Reading the interface between a minibinder and acyl dehydratase 2

The surface in question belongs to acyl dehydratase 2 from Achromobacter. It takes in a stretch of β-strand together with nearby helices and loops, and it presents a mixture of aromatic, aliphatic and charged side chains.

Target sequence: MAEPTDIGTILSRGTATAEMGRLKFFSKAIGENNPIYFEESAALAAGYRGIPIPPTFLFCLNGEAAASSNTMSRLQLDLARVLHAEQAFTYKKMAYAGDVLQFETKVADVYDKKDGQLHFVVLETAVSDVNGDAVAQLRSTIVERRNG

Starting sequence of the 67-residue minibinder: MAKKETLTVKITHKEAKEAIKKSLKKNGIDPSEPEAQLYINGVPSPVKGFIPKEGDTLRIIYTDAEE

This is the structural model for those sequences.
Amino acid sequence: MAEPTDIGTILSRGTATAEMGRLKFFSKAIGENNPIYFEESAALAAGYRGIPIPPTFLFCLNGEAAASSNTMSRLQLDLARVLHAEQAFTYKKMAYAGDVLQFETKVADVYDKKDGQLHFVVLETAVSDVNGDAVAQLRSTIVERRNG
Amino acid sequence: MAKKETLTVKITHKEAKEAIKKSLKKNGIDPSEPEAQLYINGVPSPVKGFIPKEGDTLRIIYTDAEE
């Protein structure tokens, strides 16, 4: 069971590379048509230094960066009872195909609702480039249903 | 934790669950809930055509989890 004293605990640190083929596949899968996500020349003409990471793909990269982590087990969450309540992205700057990004996930909040029947854990992930400059913040709110 | 549990929210509408999961997976989210609302800077919005700039916030809220 995650506890308020877990707030601030670092659950994972990792890196992931914004591999070009994955970015293009993801952009196509979400129905994106803007050529900046598919053609380097179009991205350069639009003022970007490369093909940008499409919106929400940072969630996929975070999952890759944290793949060796047992985050739910470390928080003592029963995966059979866990639901994803919210996913948020706050963007700081653009990142591009080929970039190596650093992901650091911590417990941001822990609270209960419905007299302890719903247990909430909020995770925040700081995404930074190789120089340590902020790229984005991800925020995931997870709820565990409890019947005991 | 071998506890029998009741997931009333998850026993509904198999087809609706799959369609929502497919939509959320298109947005890079691996959902366990069937219903979600997407907001960009507080306005209900699709992700398609969105180009993030500094300060933008995208939120995906799963309505069933607010129970």

All structures and binding effects here are predicted by computation, and none has been measured. Each round mutates the baseline, meaning the best design so far, and is judged against it. Mutations are always in the binder, and target residues are marked as such.

Q: If we swap in E5L and R59M, does the binder hold onto the target any differently?

A: Yes, it is predicted to lose hold. Both mutations replace a charged side chain with a nonpolar one, at position 5 in the first strand and position 59 in the second. Neither this variant nor the starting design can be placed reliably on the target, so contacts cannot explain the loss. The starting design remains the baseline.

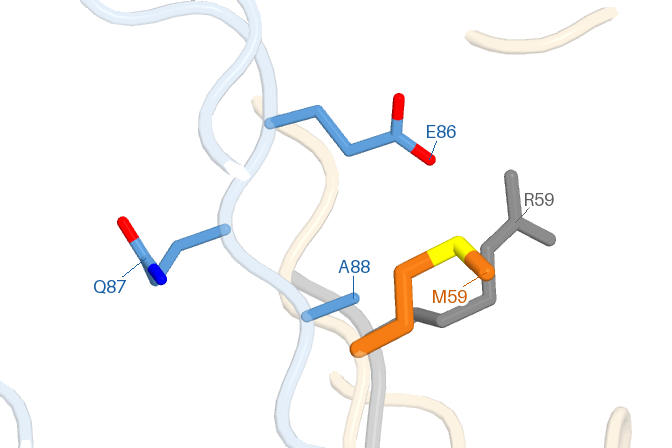
R59M is shown with the old side chain in gray, the new one in orange, and target E86, Q87 and A88 in blue. Dashes in these pictures mark polar contacts in a single prediction; the discussion ignores those that don't recur across predictions.

Q: Is I61V, in the second strand, worth making?

A: Not for binding, as no change is expected. Valine keeps the branched, strand-friendly shape of isoleucine with one carbon fewer. V61 rests against target E86, but the baseline's placement is too uncertain for a comparison of contacts. I61 stays.

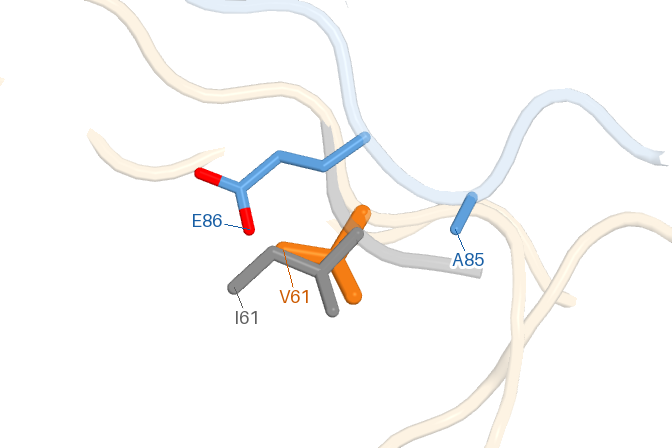
I61V is shown beside target A85 and E86.

Q: Tighter or looser binding after the loop mutation G28S?

A: Neither, really, according to the prediction. Serine adds a small polar side chain and restricts the backbone, yet the binder finds no dependable position with either residue. The mutation is set aside.

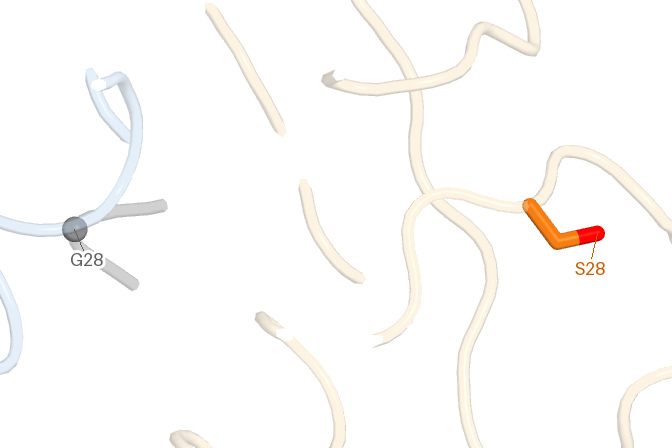
G28S is shown with the old binder laid onto the new pose and no target residue near enough to draw.

Q: Is the variant with A65I and E67R an improvement over the baseline?

A: Yes, predicted binding improves, and this becomes the baseline. The previously uncertain binder now has a defined position. In its C-terminal tail, I65 lies against target F120. R67 forms a salt bridge with target E86, hydrogen-bonds to the backbone of target A85, and leans on target A85 and F120. Isoleucine plausibly offers the aromatic ring more nonpolar surface than alanine can, but this round cannot divide the credit between the mutations.

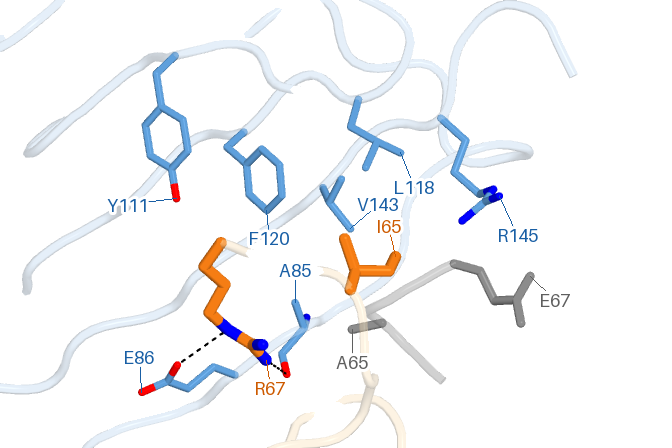
A65I and E67R are shown near target A85, E86, F120 and V143, with the old binder laid onto the new pose.

Q: Are K48P and L58V together harmful or helpful to the complex?

A: Harmful, the prediction says, and both are dropped. In the baseline, loop residue K48 only grazes target G31, E32 and N33. L58, in the second strand, sits against target T56 and F89 and pairs its backbone with that of target F89. The variant has no reliable placement. Valine may be too short for that packing, or proline may distort the loop.

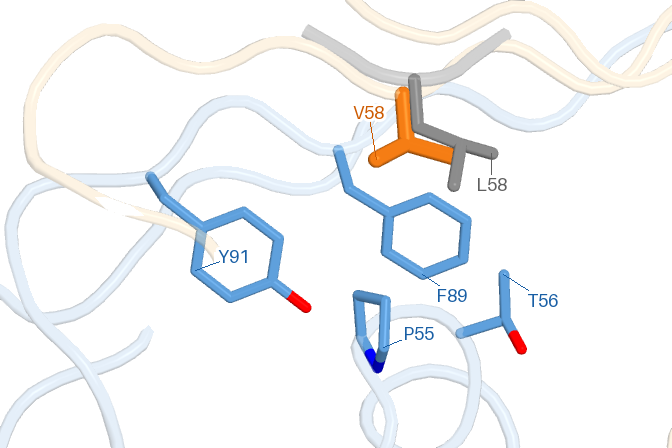
L58V is shown among target P55, T56, F89 and Y91.

Q: With I29Y and K53S swapped into the loops, does the binder hold on any differently?

A: Not really; modelled binding is much as before. The binder does shift, and where I29 touches target F59, Y29 meets target L83. Binder T63 gains contact with target A85, while R67 loses its hydrogen bond to that residue. Position 53 only brushes target Y91 in either form. The gains and losses may cancel, and the baseline stands.

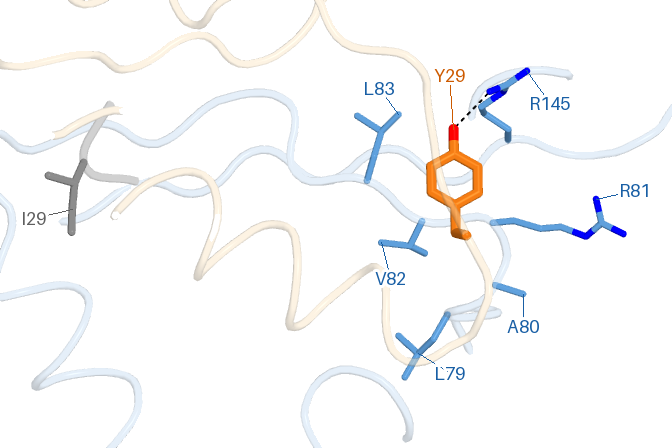
I29Y is shown near target L79, V82, L83 and R145, with the old binder laid onto the new pose.

Q: How about F50N for the binder: is it worth it?

A: Probably not, since binding is predicted to fall steeply. F50, in the loop before the second strand, sets its ring against target P55 and Y91, and its backbone hydrogen-bonds to target Y37. With asparagine, the binder no longer docks convincingly. A small polar amide is presumably a poor substitute against those proline and tyrosine rings. F50 stays.

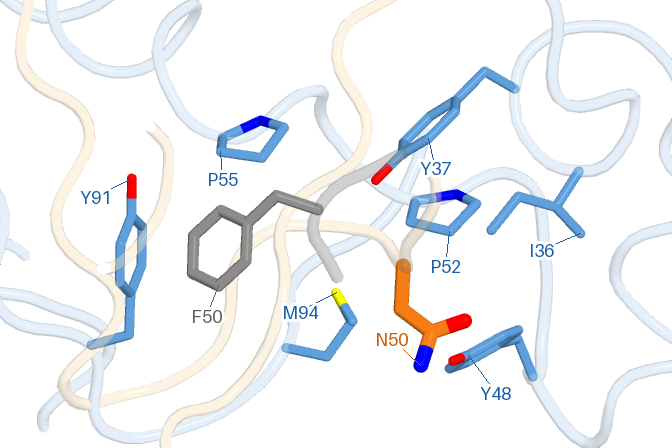
F50N is shown near target Y37, P55, Y91 and M94, with the variant laid onto the earlier design's pose.

Q: Tighter or looser after F50Y with E54D?

A: Much looser, as modelled, so neither is kept. Tyrosine preserves the ring that meets target P55 and Y91 but adds a hydroxyl, which may be costly to bury. Loop residue E54 lies along target K92 and forms a salt bridge with it, which the shorter aspartate might not reach. The variant cannot be positioned with confidence, and either mutation could be responsible.

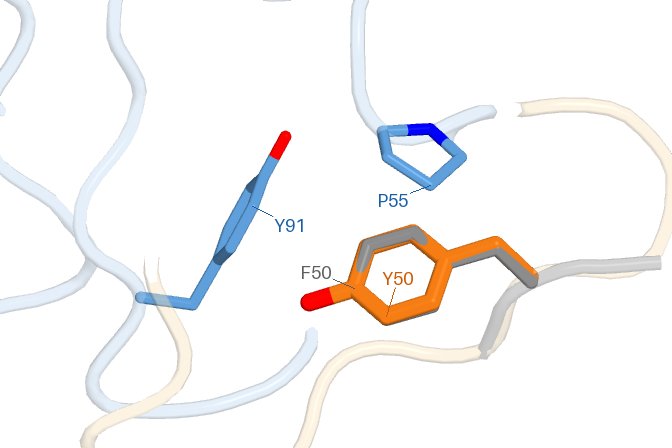
F50Y is shown beside target P55 and Y91.

Q: Does P52A improve on the baseline?

A: No, it is a predicted step backward. P52 shares a loop with F50 and presses on the same target residues, P55 and Y91, whereas the alanine variant has no settled position. Proline probably contributes both nonpolar contact and a stiffer loop, and it is retained.

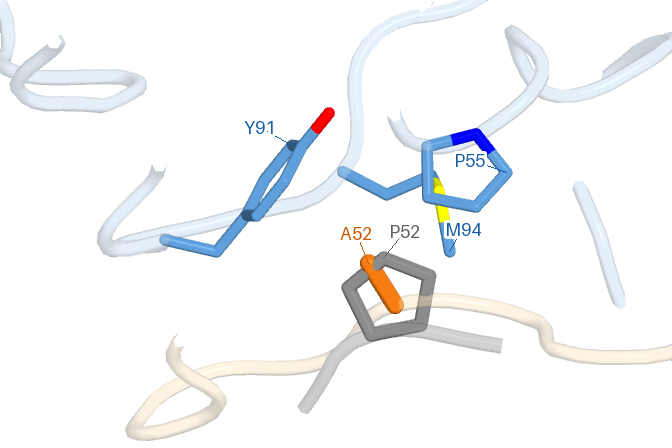
P52A is shown with target P55, Y91 and M94.

Q: Is T57S, in the second strand, harmful or helpful?

A: Neither; its computed effect is roughly neutral. T57 hydrogen-bonds to target T90, while S57 only skims target F89 and T90. The binder shifts, bringing K48 against target G31. Either the hydrogen bond is worth little or the new contact offsets it. The baseline keeps threonine.

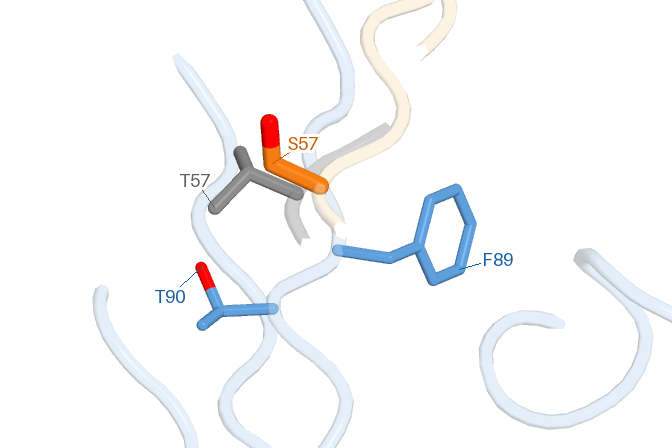
T57S is shown beside target F89 and T90.

Q: If we swap in S45P and R67E, does the binder's hold change?

A: Yes, it is predicted to hold on far better, and this becomes the baseline. Local contacts do not explain the gain. Loop position 45 has no consistent contact before or after, and position 67, a glutamate again, gives up target A85, E86 and F120 for a faint touch on target R145.

The whole binder moves, however. In its first helix, H13 and N27 gain hydrogen bonds to the backbones of target H84 and K28 respectively, and L24 settles on target A29, while strand residue Y62 loses its contact with target E86. Proline may stiffen the loop in a shape that suits this arrangement, though neither mutation is tested alone. The R67 salt bridge is evidently dispensable here.

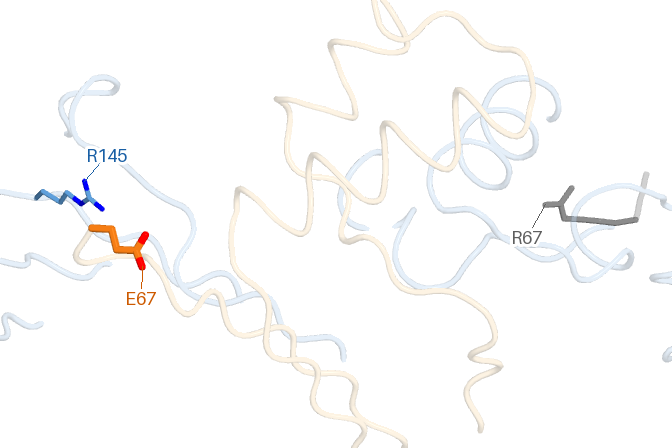
R67E is shown near target R145, with the old binder laid onto the new pose.

Q: Would I60L with D64N be worth it?

A: Probably not; a large drop in binding is predicted. I60, in the second strand, pairs its backbone with that of target Q87, while D64 in the tail only just reaches target L83. The variant's placement is unreliable. Leucine favors strands less than isoleucine does and may weaken the pairing, but the lost charge at position 64 could also matter. Both mutations are discarded.

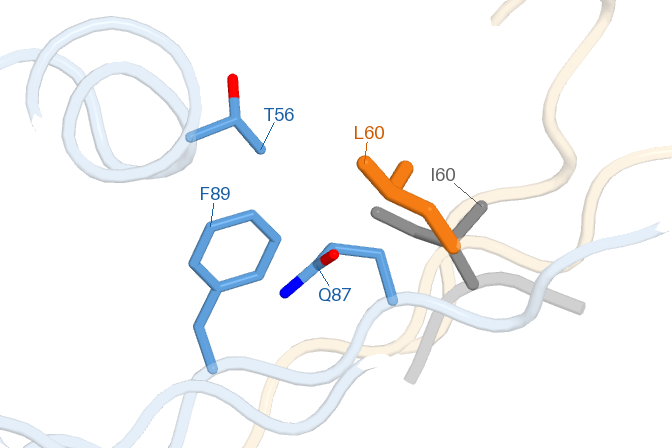
I60L is shown with target T56, Q87 and F89.

Q: Tighter or looser binding after V47D and R59H?

A: Far looser, by prediction, and the baseline is unchanged. Loop residue V47 lightly touches target I30 and T56, and R59 forms a salt bridge with target E86. The variant has no trustworthy position. Histidine, shorter and mostly neutral, is unlikely to keep that bridge, and aspartate may put a charge in largely nonpolar surroundings.

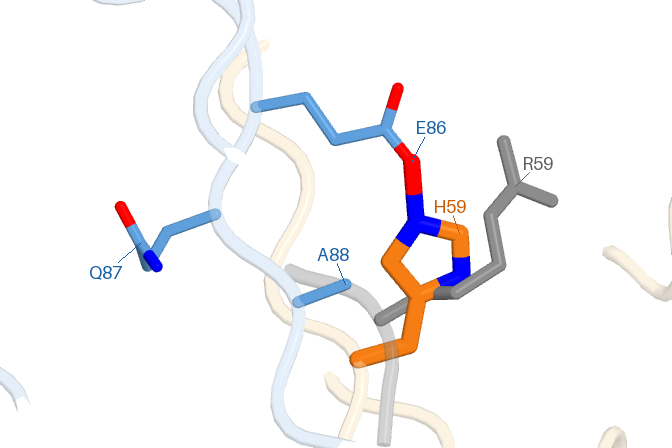
R59H is shown beside target E86, Q87 and A88.

Q: Is the E35K and I65L variant an improvement over the baseline?

A: No, it is a large step backward in modelled binding. E35, in the second helix, lies against target F25, whereas K35 makes no lasting contact. I65 nestles among target A85, F120 and V143, of which L65 keeps only F120. The binder also loses the contact of L24 with target A29, and those of N27 and I29 with target K28. The charge reversal may unsettle the helices, and leucine may fit the tail's patch less fully. Neither is carried forward.

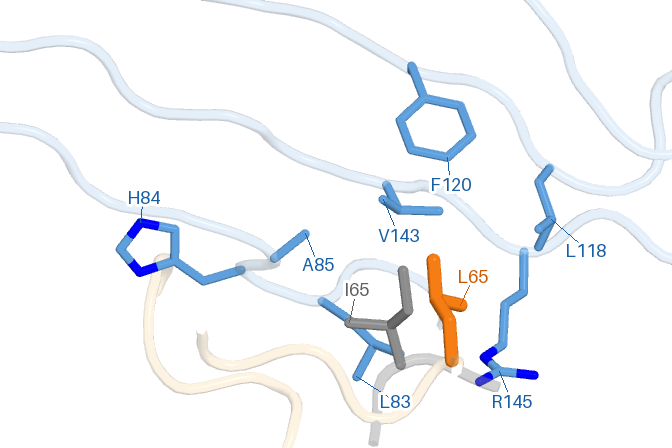
I65L is shown among target A85, L118, F120 and V143.

Q: Is G55A, at the start of the second strand, harmful or helpful to the complex?

A: Helpful, in the prediction, and it joins the baseline. Glycine and alanine make the same backbone hydrogen bond with target Y91, and the new contacts appear elsewhere: L24 with target F25, P45 with target F59, and closer packing of R59 with target E86. Alanine's more restricted backbone may steady the strand and help the rest of the binder settle.

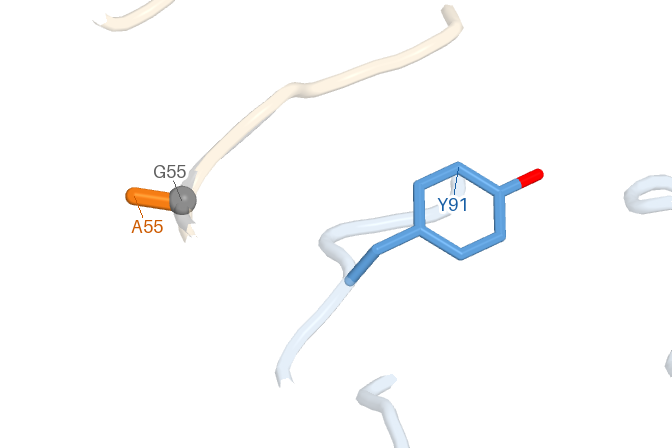
G55A is shown next to target Y91.

Q: If we swap in Y62F, does the binder hold on any differently?

A: Not really; expected binding is the same as before. Both residues, in the second strand, rest against target H84 and A85 and pair with the backbone of target A85. The hydroxyl seems to add little, and the baseline keeps Y62.

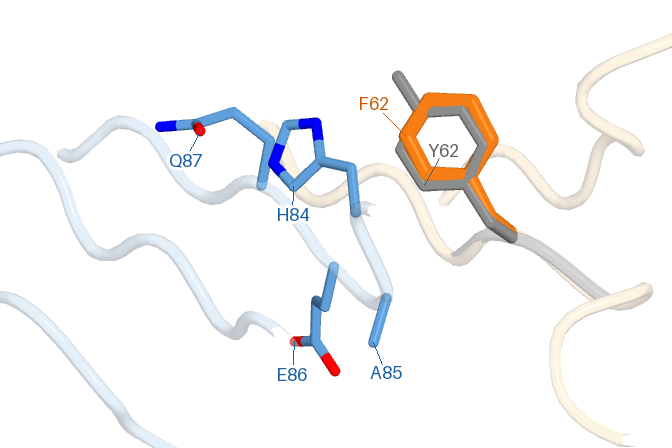
Y62F is shown with target H84, A85, E86 and Q87.

The best design overall carries S45P, G55A and A65I, with position 67 back at its original glutamate. It is predicted to bind far better than the start, with a confidently modelled interface.

Its sequence: MAKKETLTVKITHKEAKEAIKKSLKKNGIDPSEPEAQLYINGVPPPVKGFIPKEADTLRIIYTDIEE

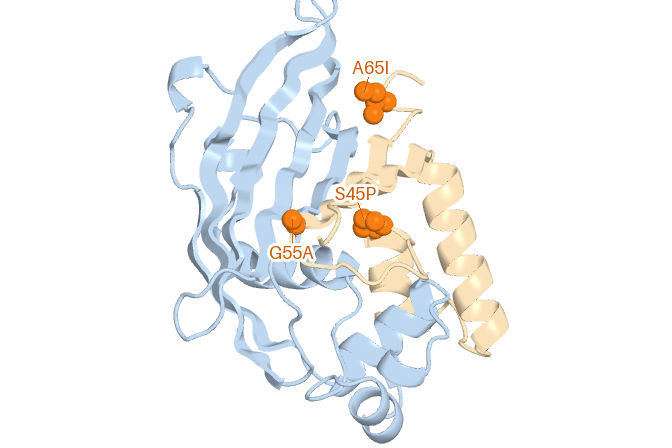
The whole final complex is shown with the target in pale blue, the binder in pale orange, and side chains that differ from the start as orange spheres.

For this target, the predictions favor a binder that lays a strand alongside the target's own, with backbone hydrogen bonds running from binder A55, D56, L58, I60 and Y62 to target Y91, F89, Q87 and A85. Alanine is preferred over glycine at 55. The long charged side chains of E54 and R59 reach target K92 and E86, while conservative changes at 57, 61 and 62 make little difference.

They also favor nonpolar contact around that strand. The clearest cases are phenylalanine at 50 and proline at 52, against target P55 and Y91. In the best design, I65 covers target A85, F120 and V143, and P45 meets target T56 and F59, although both come from paired mutations. Binder L24, I29, E35 and Y39 cover the target helix around F25, and the polar H13 and N27 bond to the target's backbone.

The predictions argue against asparagine at 50 and alanine at 52. They also disfavor the pairs E5L with R59M, K48P with L58V, F50Y with E54D, I60L with D64N, V47D with R59H, and E35K with I65L, without singling out either member. Several of these look conservative, which suggests that this surface is sensitive to side-chain length and branching as well as to charge and polarity.